Designing a minibinder against ribosomal silencing factor RsfS

This site on the bacterial ribosomal silencing factor RsfS mixes aromatic and aliphatic side chains with charged groups and exposed backbone. The chemical problem is to cover the nonpolar surface while finding partners for any polar groups that lose their water. All structures and binding outcomes here come from computation rather than measurement.

Target sequence: MEEGERRRLRLFLDSIAEKKGERTVVLDLRELSTTVDYFVITEGSTDKQVEAIAVNIMERLDGPAPITEGLDSKRWVVLDYGDVMIHIFQPEVRRFYDLEGLWGETELEVDGGTSS

Starting sequence of the 93-residue helical binder: SKLERIMKVLRKEVEKAKKSPEKRKKFVDKIKELLEELIEKVKGNPLAVAALKLGIKRAENDLDDFLTMAHVIIRDKALEDEFAEIAKKVKKQ

Modelled complex:
């Protein structure tokens, strides 16, 4: 992973954390998908929290606005930044659809790793 | 972009479908038919087949989840042309 990619992913993660997104994971799709490099998956427990996470991400990321889906329902929101696709779920919806199980064989640690 | 045009049409058709259980069933039946046809076209790609079958299950369960899944499928499997045709056929219904 390039350093610029790592910094951008960290910005997404920090924006999620500011609104207390939970169970946040990054999936590395570079060998599986033709056009998407990473999923970032997180949870908000209510409609308002899901929206707050989405809005905070969009406010903090410079450059082109993402293509969005699901903002009206706030059950499963996608922010599509091209190479990175952000998924914001309510918990029961996340469990039901299990994107991690379908695409998530390649979970990635972003914070620069840890010393053992 | 082409994705945005496809999703604008599908989103509008989903909003129409939500107006009654009857319209919802008609929309779901049509989407299922069209996605099953697409599955036959891409049967040499097992990951695309699996994703499309999941799209059918999303449509049967929740139309907003279907829209989100369609976005993901189009991007992940590069199916813009195919979903443009699906959107066109659903709009005619």
């Amino acid at each position: 992973m390039e350093e610029g990619e790592r910094r951008r992913l960290r910005l997404f993660l920090d924006s999620i954390a500011e609104k207390k997104g939970e169970r946040t994971v990054v999936l590395d799709l570079r060998e599986l998908s033709t056009t998407v490099d990473y999923f970032v998956i997180t949870e908000g427990s209510t409609d308002k929290q899901v929206e707050a996470i989405a809005v905070n991400i969009m406010e903090r990321l410079d450059g082109p606005a993402p293509i969005t889906e699901g903002l009206d329902s706030k059950r499963w929101v996608v922010l599509d930044y091209g190479d990175v696709m952000i998924h914001i779920f309510q918990p029961e919806v996340r469990r039901f659809y299990d994107l991690e199980g379908l695409w998530g064989e390649t979970e990635l640690e972003v914070d620069g790793g840890t010393s053992s | 972009s082409k994705l945005e045009r496809i999703m604008k049409v599908l989103r509008k058709e989903v909003e129409k479908a939500k107006k009654s259980p009857e319209k919802r069933k008609k929309f779901v039946d049509k989407i299922k038919e069209l996605l099953e046809e697409l599955i036959e076209k891409v049967k040499g790609n097992p990951l695309a087949v699996a994703a499309l079958k999941l799209g059918i299950k999303r449509a049967e369960n929740d139309l907003d989840d279907f829209l989100t899944m369609a976005h993901v499928i189009i991007r992940d499997k590069a199916l813009e042309d195919e979903f443009a045709e699906i959107a066109k056929k659903v709009k005619k219904q």

Each step edits the running best, initially the starting binder, and is judged against it. Edited residues always belong to the binder.

1. Would swapping the running best for a variant with tyrosine in place of His71 improve the design? Result: No, it is predicted to be a lateral change. In helix 4, histidine lies against target Ile67 and Asp80 and hydrogen-bonds to the latter. Tyrosine keeps these contacts and adds target Glu69 and Val78, while binder Arg75 loses contact with target Val36. The gains and loss may cancel, and His71 stays.

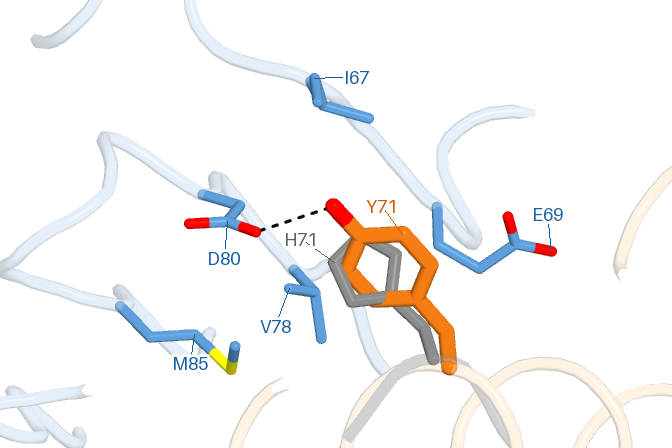
Tyrosine in place of His71 near target Ile67, Glu69, Val78 and Asp80, with the old side chain gray, the new one orange and target residues blue. These views use one predicted model apiece and draw its polar contacts as dashes; only those that persist from model to model count as bonds in the text.

2. Is there any binding benefit from proline in place of Arg75 and methionine in place of Ala78? Result: None, the pair is a predicted liability. Binder Arg75, in helix 4, forms a salt bridge with target Asp80 and hydrogen-bonds to the target backbone at Thr35 and Gly82. Binder Ala78, in a loop, only grazes target Thr34. The variant cannot be placed reliably. Proline would remove the salt bridge and could distort the helix, but neither edit is tested alone.

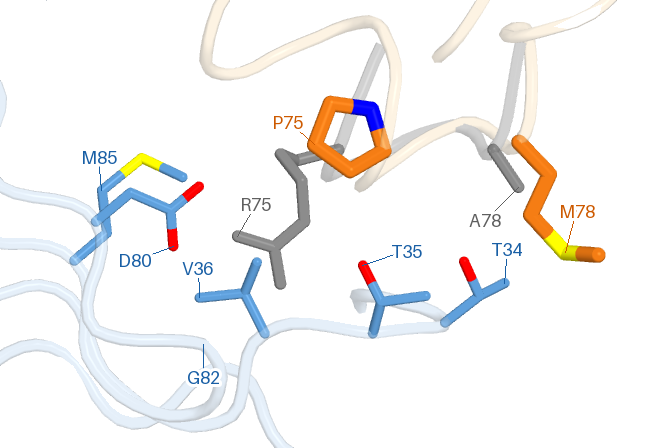
Proline in place of Arg75 and methionine in place of Ala78, laid onto the earlier design's pose near target Thr34, Thr35 and Asp80.

3. Would aspartate in place of Arg58, with tyrosine in place of Thr68, be preferred for engaging the target? Result: No, the running best is predicted to bind better. Binder Arg58, in helix 3, rests on target Tyr97. Binder Thr68, in helix 4, touches target Glu69, Trp76 and Val78 and hydrogen-bonds to that tryptophan's backbone. With both changed and no trustworthy model of the complex, the cause remains open.

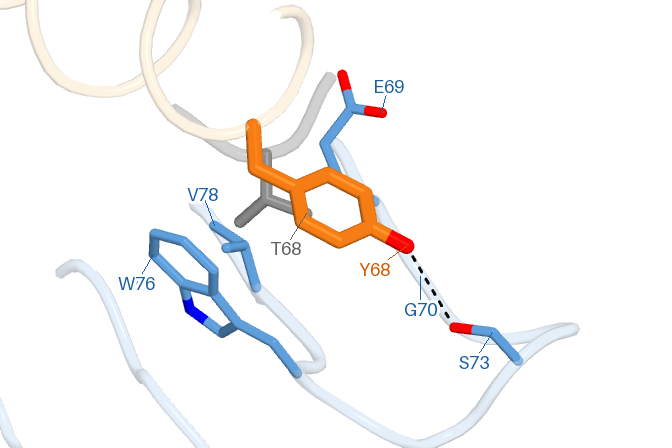
Tyrosine in place of Thr68, with target Glu69, Trp76 and Val78.

4. Would adopting tyrosine in place of Asp62 and asparagine in place of His71 improve the design? Result: No, it is a predicted setback. Binder Asp62, in a loop, pairs with the target's Arg75, and tyrosine lacks the charge to do so. Asparagine may also fall short of histidine's contacts with target Ile67 and Asp80. Either could matter, but the variant's placement is uncertain.

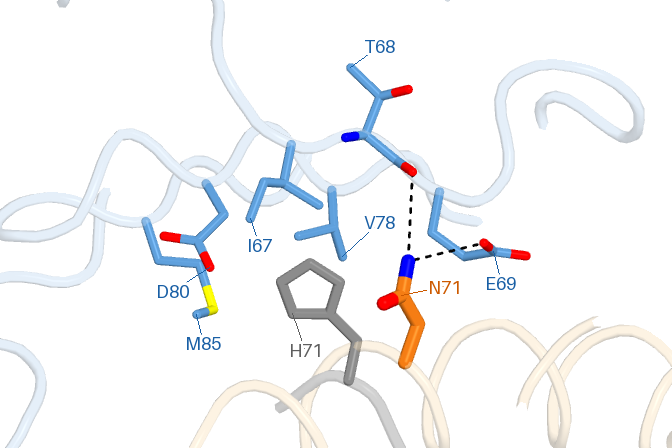
Asparagine in place of His71, with target Ile67 and Asp80.

5. Does binding benefit from glutamate in place of Asp65 and phenylalanine in place of Lys77? Result: Yes, a benefit is predicted, and both helix 4 edits are carried forward. Glutamate preserves aspartate's salt bridge to target Arg75 and its hydrogen bond and packing with target Tyr97. Phenylalanine settles against target Trp103, which lysine hardly reaches. Binder Leu47, Leu54 and Met69 gain contacts with target Leu102, Phe96 and Tyr97, respectively. Broader nonpolar burial is a plausible cause, though neither edit can take sole credit.

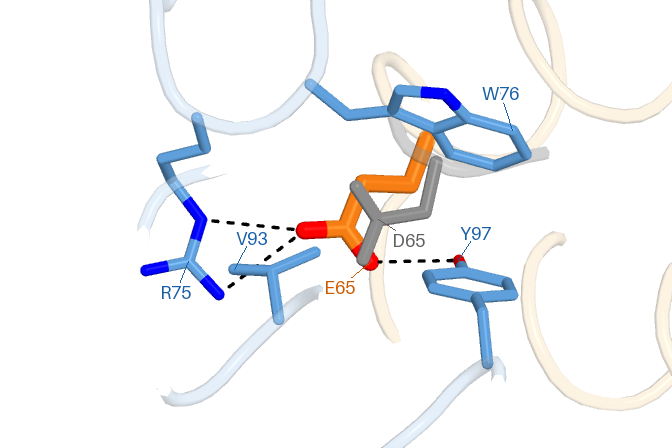
Glutamate in place of Asp65, with target Arg75 and Tyr97.

6. Would arginine in place of Leu3 be preferred over the running best? Result: No, the running best is predicted to bind far better. Leucine, in helix 1, makes a nonpolar contact with target Ile67. The variant has no dependable bound arrangement, so it is only an inference that a long, charged side chain suits this spot poorly.

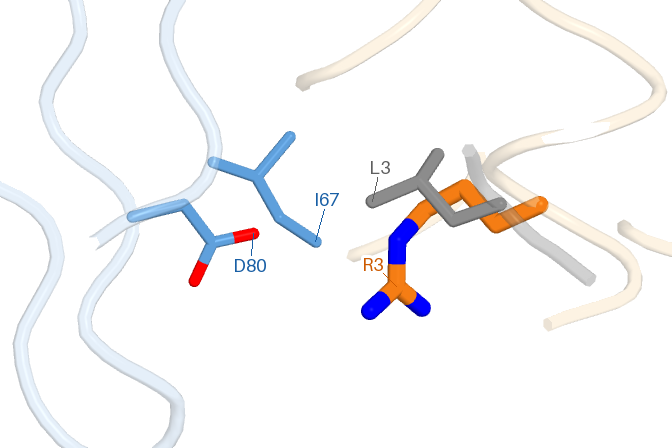
Arginine in place of Leu3, with target Ile67 and Asp80.

7. Would tyrosine in place of His71 improve the present running best? Result: No, the computed change is lateral. Histidine now touches target Glu69 as well as Ile67 and Asp80. Tyrosine adds target Val78 and keeps the hydrogen bond to Asp80, but binder Glu4 and Arg75 lose their contacts with target Ile67 and Val36, respectively. Either hydrogen-bonding ring appears adequate, and histidine stays.

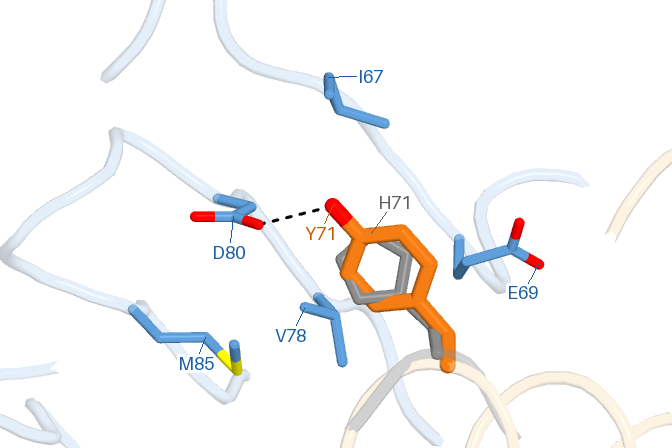
Tyrosine in place of His71, with target Ile67, Glu69, Val78 and Asp80.

8. Is there any binding benefit from tyrosine in place of Arg75? Result: None, it is a large predicted liability. Arginine lies along target Val36 and Met85 while bonding to target Thr35, Asp80 and Gly82. No reliable position emerges for the variant. A rigid, neutral ring probably cannot reproduce arginine's combination of flexible reach and positive charge.

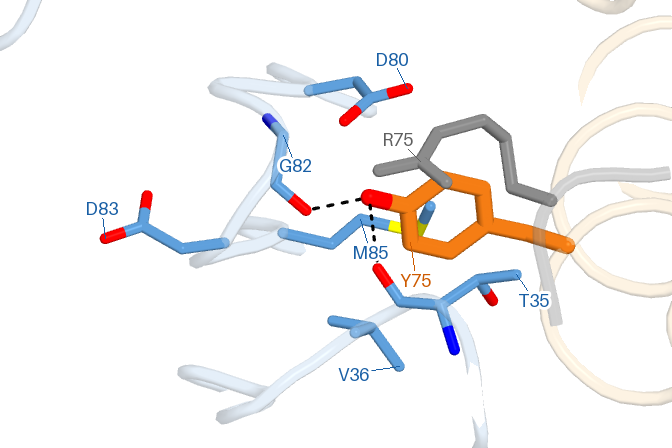
Tyrosine in place of binder Arg75, with target Thr35, Asp80 and Gly82.

9. Would methionine in place of Glu4 be preferred for engaging the target? Result: No, neither version is predicted to bind better. Both side chains reach from helix 1 to target Ile67, suggesting that this contact does not depend on charge. Glu4 stays.

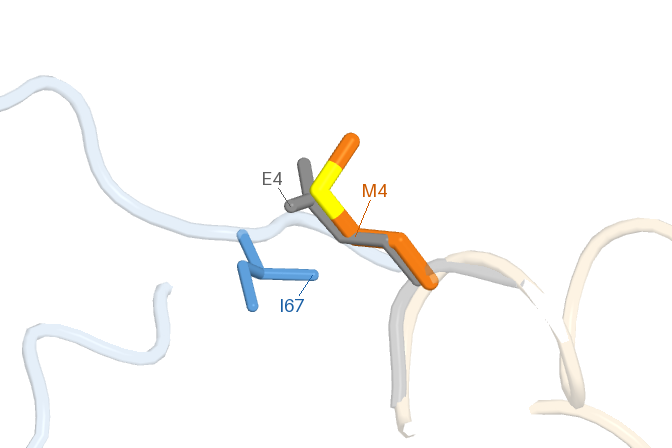
Methionine in place of Glu4, beside target Ile67.

10. Would switching to isoleucine in place of Glu4 improve the design? Result: No, it is a sideways move in the predictions. Isoleucine touches target Ile67 as glutamate does and finds no new partner, so a branched nonpolar side chain seems to add nothing here.

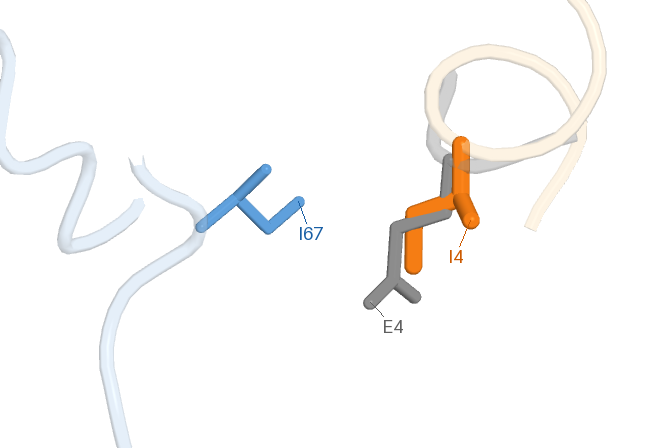
Isoleucine in place of Glu4, beside target Ile67.

11. Does binding gain anything from leucine in place of Ala78? Result: No benefit and no harm are predicted. Alanine only brushes target Thr35, whereas leucine packs against it. However, binder Asp76 loses its backbone hydrogen bond to target Ser33, which may offset the gain. Ala78 stays.

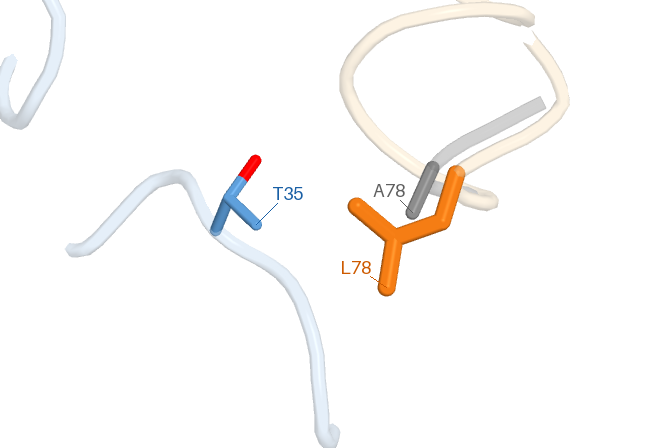
Leucine in place of Ala78, beside target Thr35.

12. Would leucine in place of Glu65, with isoleucine in place of Val72, be preferred over the running best? Result: No, the running best is expected to bind far better. Leucine cannot supply glutamate's salt bridge to target Arg75 or its hydrogen bond to target Tyr97. Valine, in helix 4, nestles among target Trp76, His87 and Trp103, where isoleucine might be crowded. The variant's binding geometry is unresolved, and either edit could be responsible.

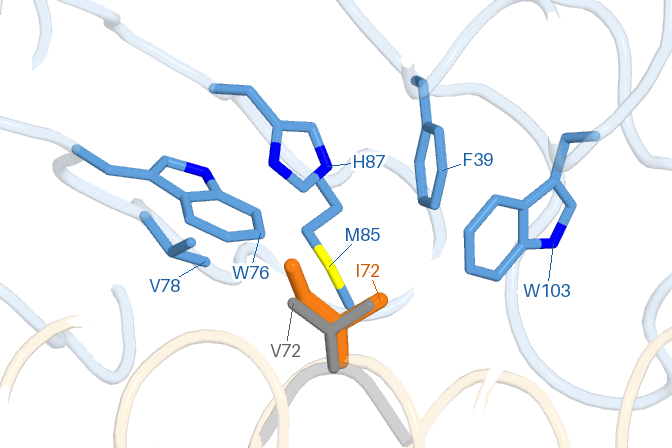
Isoleucine in place of Val72, with target Trp76, His87 and Trp103.

13. Would taking valine in place of Asp76 improve the design? Result: Yes, it is a large predicted improvement and becomes the running best. Aspartate, in helix 4, touches and hydrogen-bonds to target Trp103. Valine gives up that bond but packs against target Leu32, Phe39 and Trp103, keeping the backbone hydrogen bond to target Ser33. Binder Leu47 trades target Leu102 for Leu32, which binder Phe77 also reaches, and binder Ala51 meets target Trp103. Burying a carboxylate in this greasy pocket probably costs more than its hydrogen bond repays.

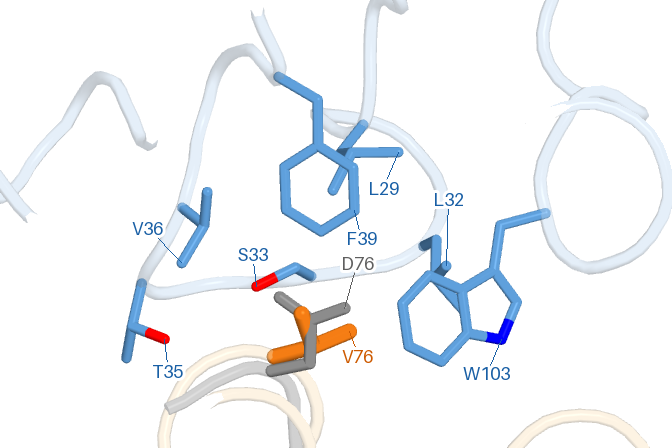
Valine in place of Asp76, with target Leu32, Ser33, Phe39 and Trp103.

14. Is there any binding benefit from isoleucine in place of Arg75? Result: None, it is a computed liability. Isoleucine retains the backbone hydrogen bond to target Thr35 and the packing with target Val36 and Met85. It loses the salt bridge to target Asp80 and the hydrogen bond to target Gly82, suggesting that arginine's charged tip matters beyond its hydrocarbon stem.

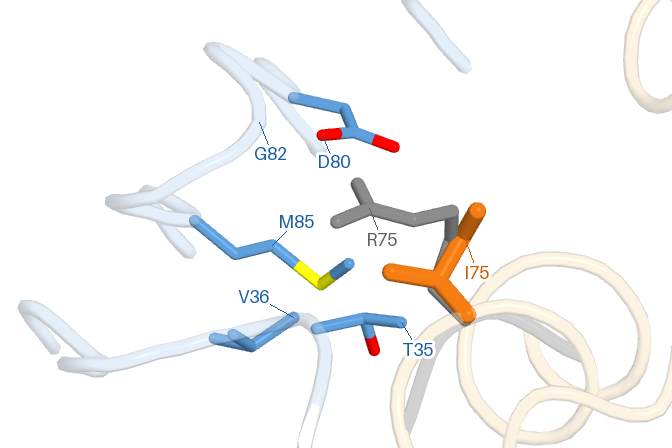
Isoleucine in place of binder Arg75, with target Val36, Asp80, Gly82 and Met85.

15. Would methionine in place of Ala51, with glutamate in place of Val76, be preferred for engaging the target? Result: No, the running best is predicted to bind better. In helix 3, alanine contacts target Trp103, whereas methionine merely skims target Leu102. Glutamate hydrogen-bonds to target Ser33 and still touches Trp103, but lacks valine's contacts with target Leu32 and Phe39. Returning charge to this pocket is a likely cost, as step 13 suggests, although methionine may contribute.

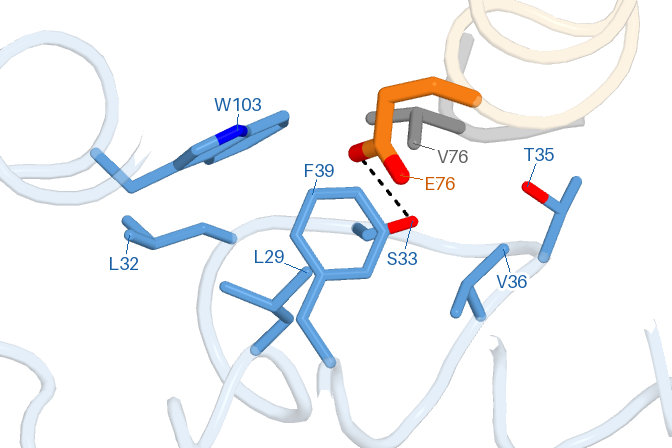
Glutamate in place of Val76, with target Leu32, Ser33, Phe39 and Trp103.

16. Would switching to valine in place of Arg58 improve the design? Result: Yes, an improvement is predicted, and the edit is carried forward. Arginine touches target Phe96 and Tyr97 and hydrogen-bonds to the latter, while valine keeps only the Tyr97 packing. Nearby, binder Leu54 shifts from target Phe96 to Leu99, binder Lys57 bonds to the backbone of target Phe96, and binder Asn61 packs against that residue. Binder Ala51 and Met69 lose contacts with target Trp103 and Tyr97, respectively. The smaller side chain may let helix 3 settle better, since its own contacts do not explain the gain.

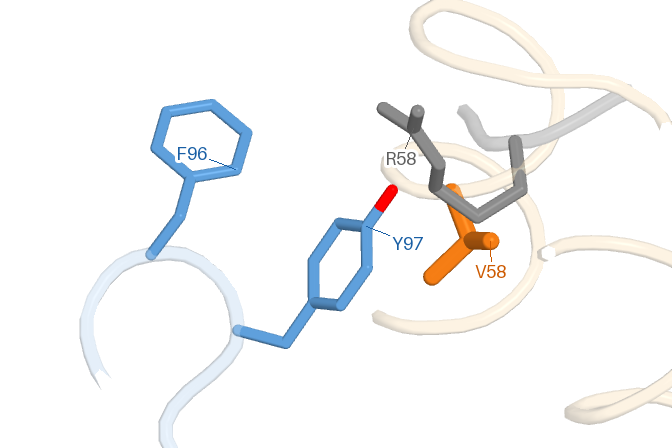
Valine in place of Arg58, with target Phe96 and Tyr97.

17. Does binding benefit from tyrosine in place of Thr68 on its own? Result: Neither benefit nor harm is predicted, so Thr68 stays. Tyrosine trades threonine's hydrogen bond to the backbone of target Trp76 for one to target Ser73. It still touches Trp76 and reaches target Glu69 and Gly70 instead of Val78. This tolerance casts suspicion on the aspartate in step 3, though the surrounding design has since changed.

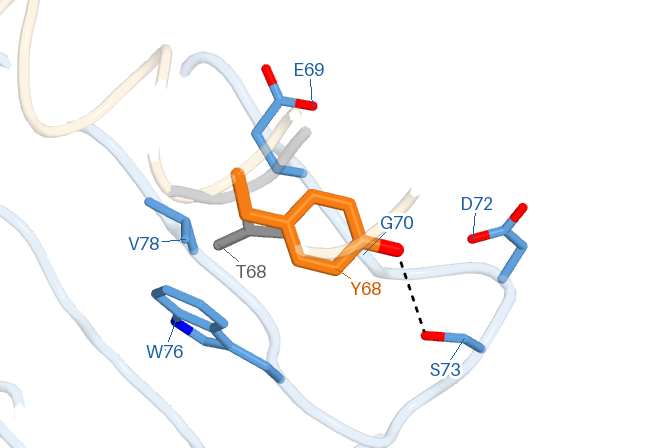
Tyrosine in place of Thr68, with target Glu69, Gly70, Ser73 and Trp76.

18. Would serine in place of Ala78 be preferred over the running best? Result: No, neither is expected to bind better. Alanine makes only glancing contact with target Thr35, as serine does with target Thr34 and Thr35. The added hydroxyl gains no hydrogen bond to the target, and Ala78 stays.

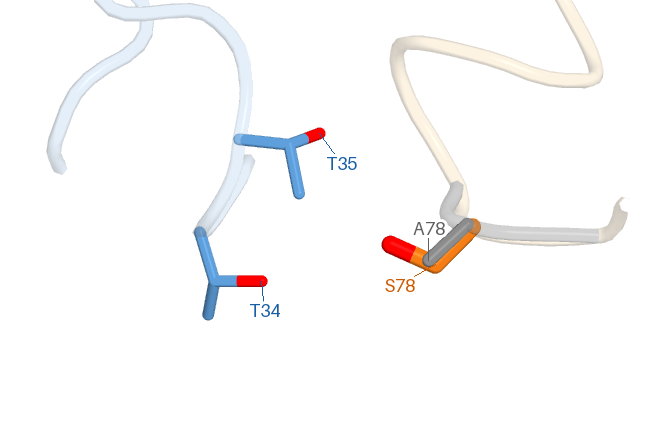
Serine in place of Ala78, with target Thr34 and Thr35.

The best design overall comes from step 16 and is predicted to bind far better than the start, with a confidently modelled interface. It carries glutamate in place of Asp65, phenylalanine in place of Lys77, valine in place of Asp76 and valine in place of Arg58.

Final sequence: SKLERIMKVLRKEVEKAKKSPEKRKKFVDKIKELLEELIEKVKGNPLAVAALKLGIKVAENDLDEFLTMAHVIIRVFALEDEFAEIAKKVKKQ

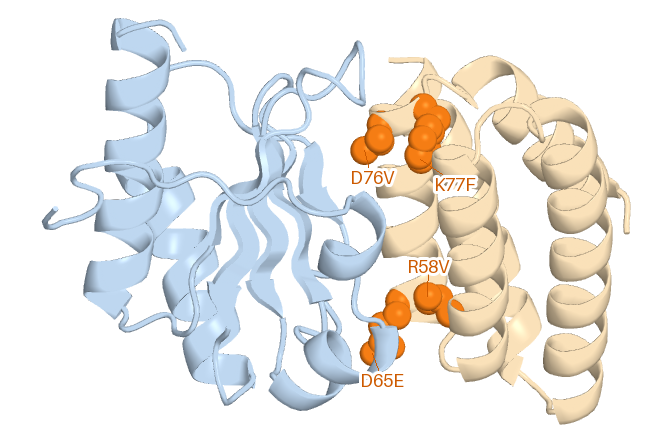
The whole final complex, with the target pale blue, the binder pale orange and side chains that differ from the start as orange spheres.

The predictions favor a binder whose helix 4 combines nonpolar packing with specific charge pairs. The clearest preferences are valine at binder position 76, facing target Phe39 and Trp103, and arginine at 75, reaching target Asp80 and the nearby backbone. A hydrogen-bonding ring, histidine or tyrosine, serves at 71. Glutamate at 65 opposite target Arg75 and Tyr97, valine at 72 against target His87, and phenylalanine at 77 against target Trp103 are also favored, though only on the evidence of paired edits.

Elsewhere on the binder, the predictions favor leucine at 3 against target Ile67 and a compact valine at 58 against target Tyr97. Positions 4, 68 and 78 tolerate the single edits tried without gaining from them. The changes to avoid are removing the arginine at 75, putting an acid at 76 or arginine at 3 and, less certainly, losing the acid at 65.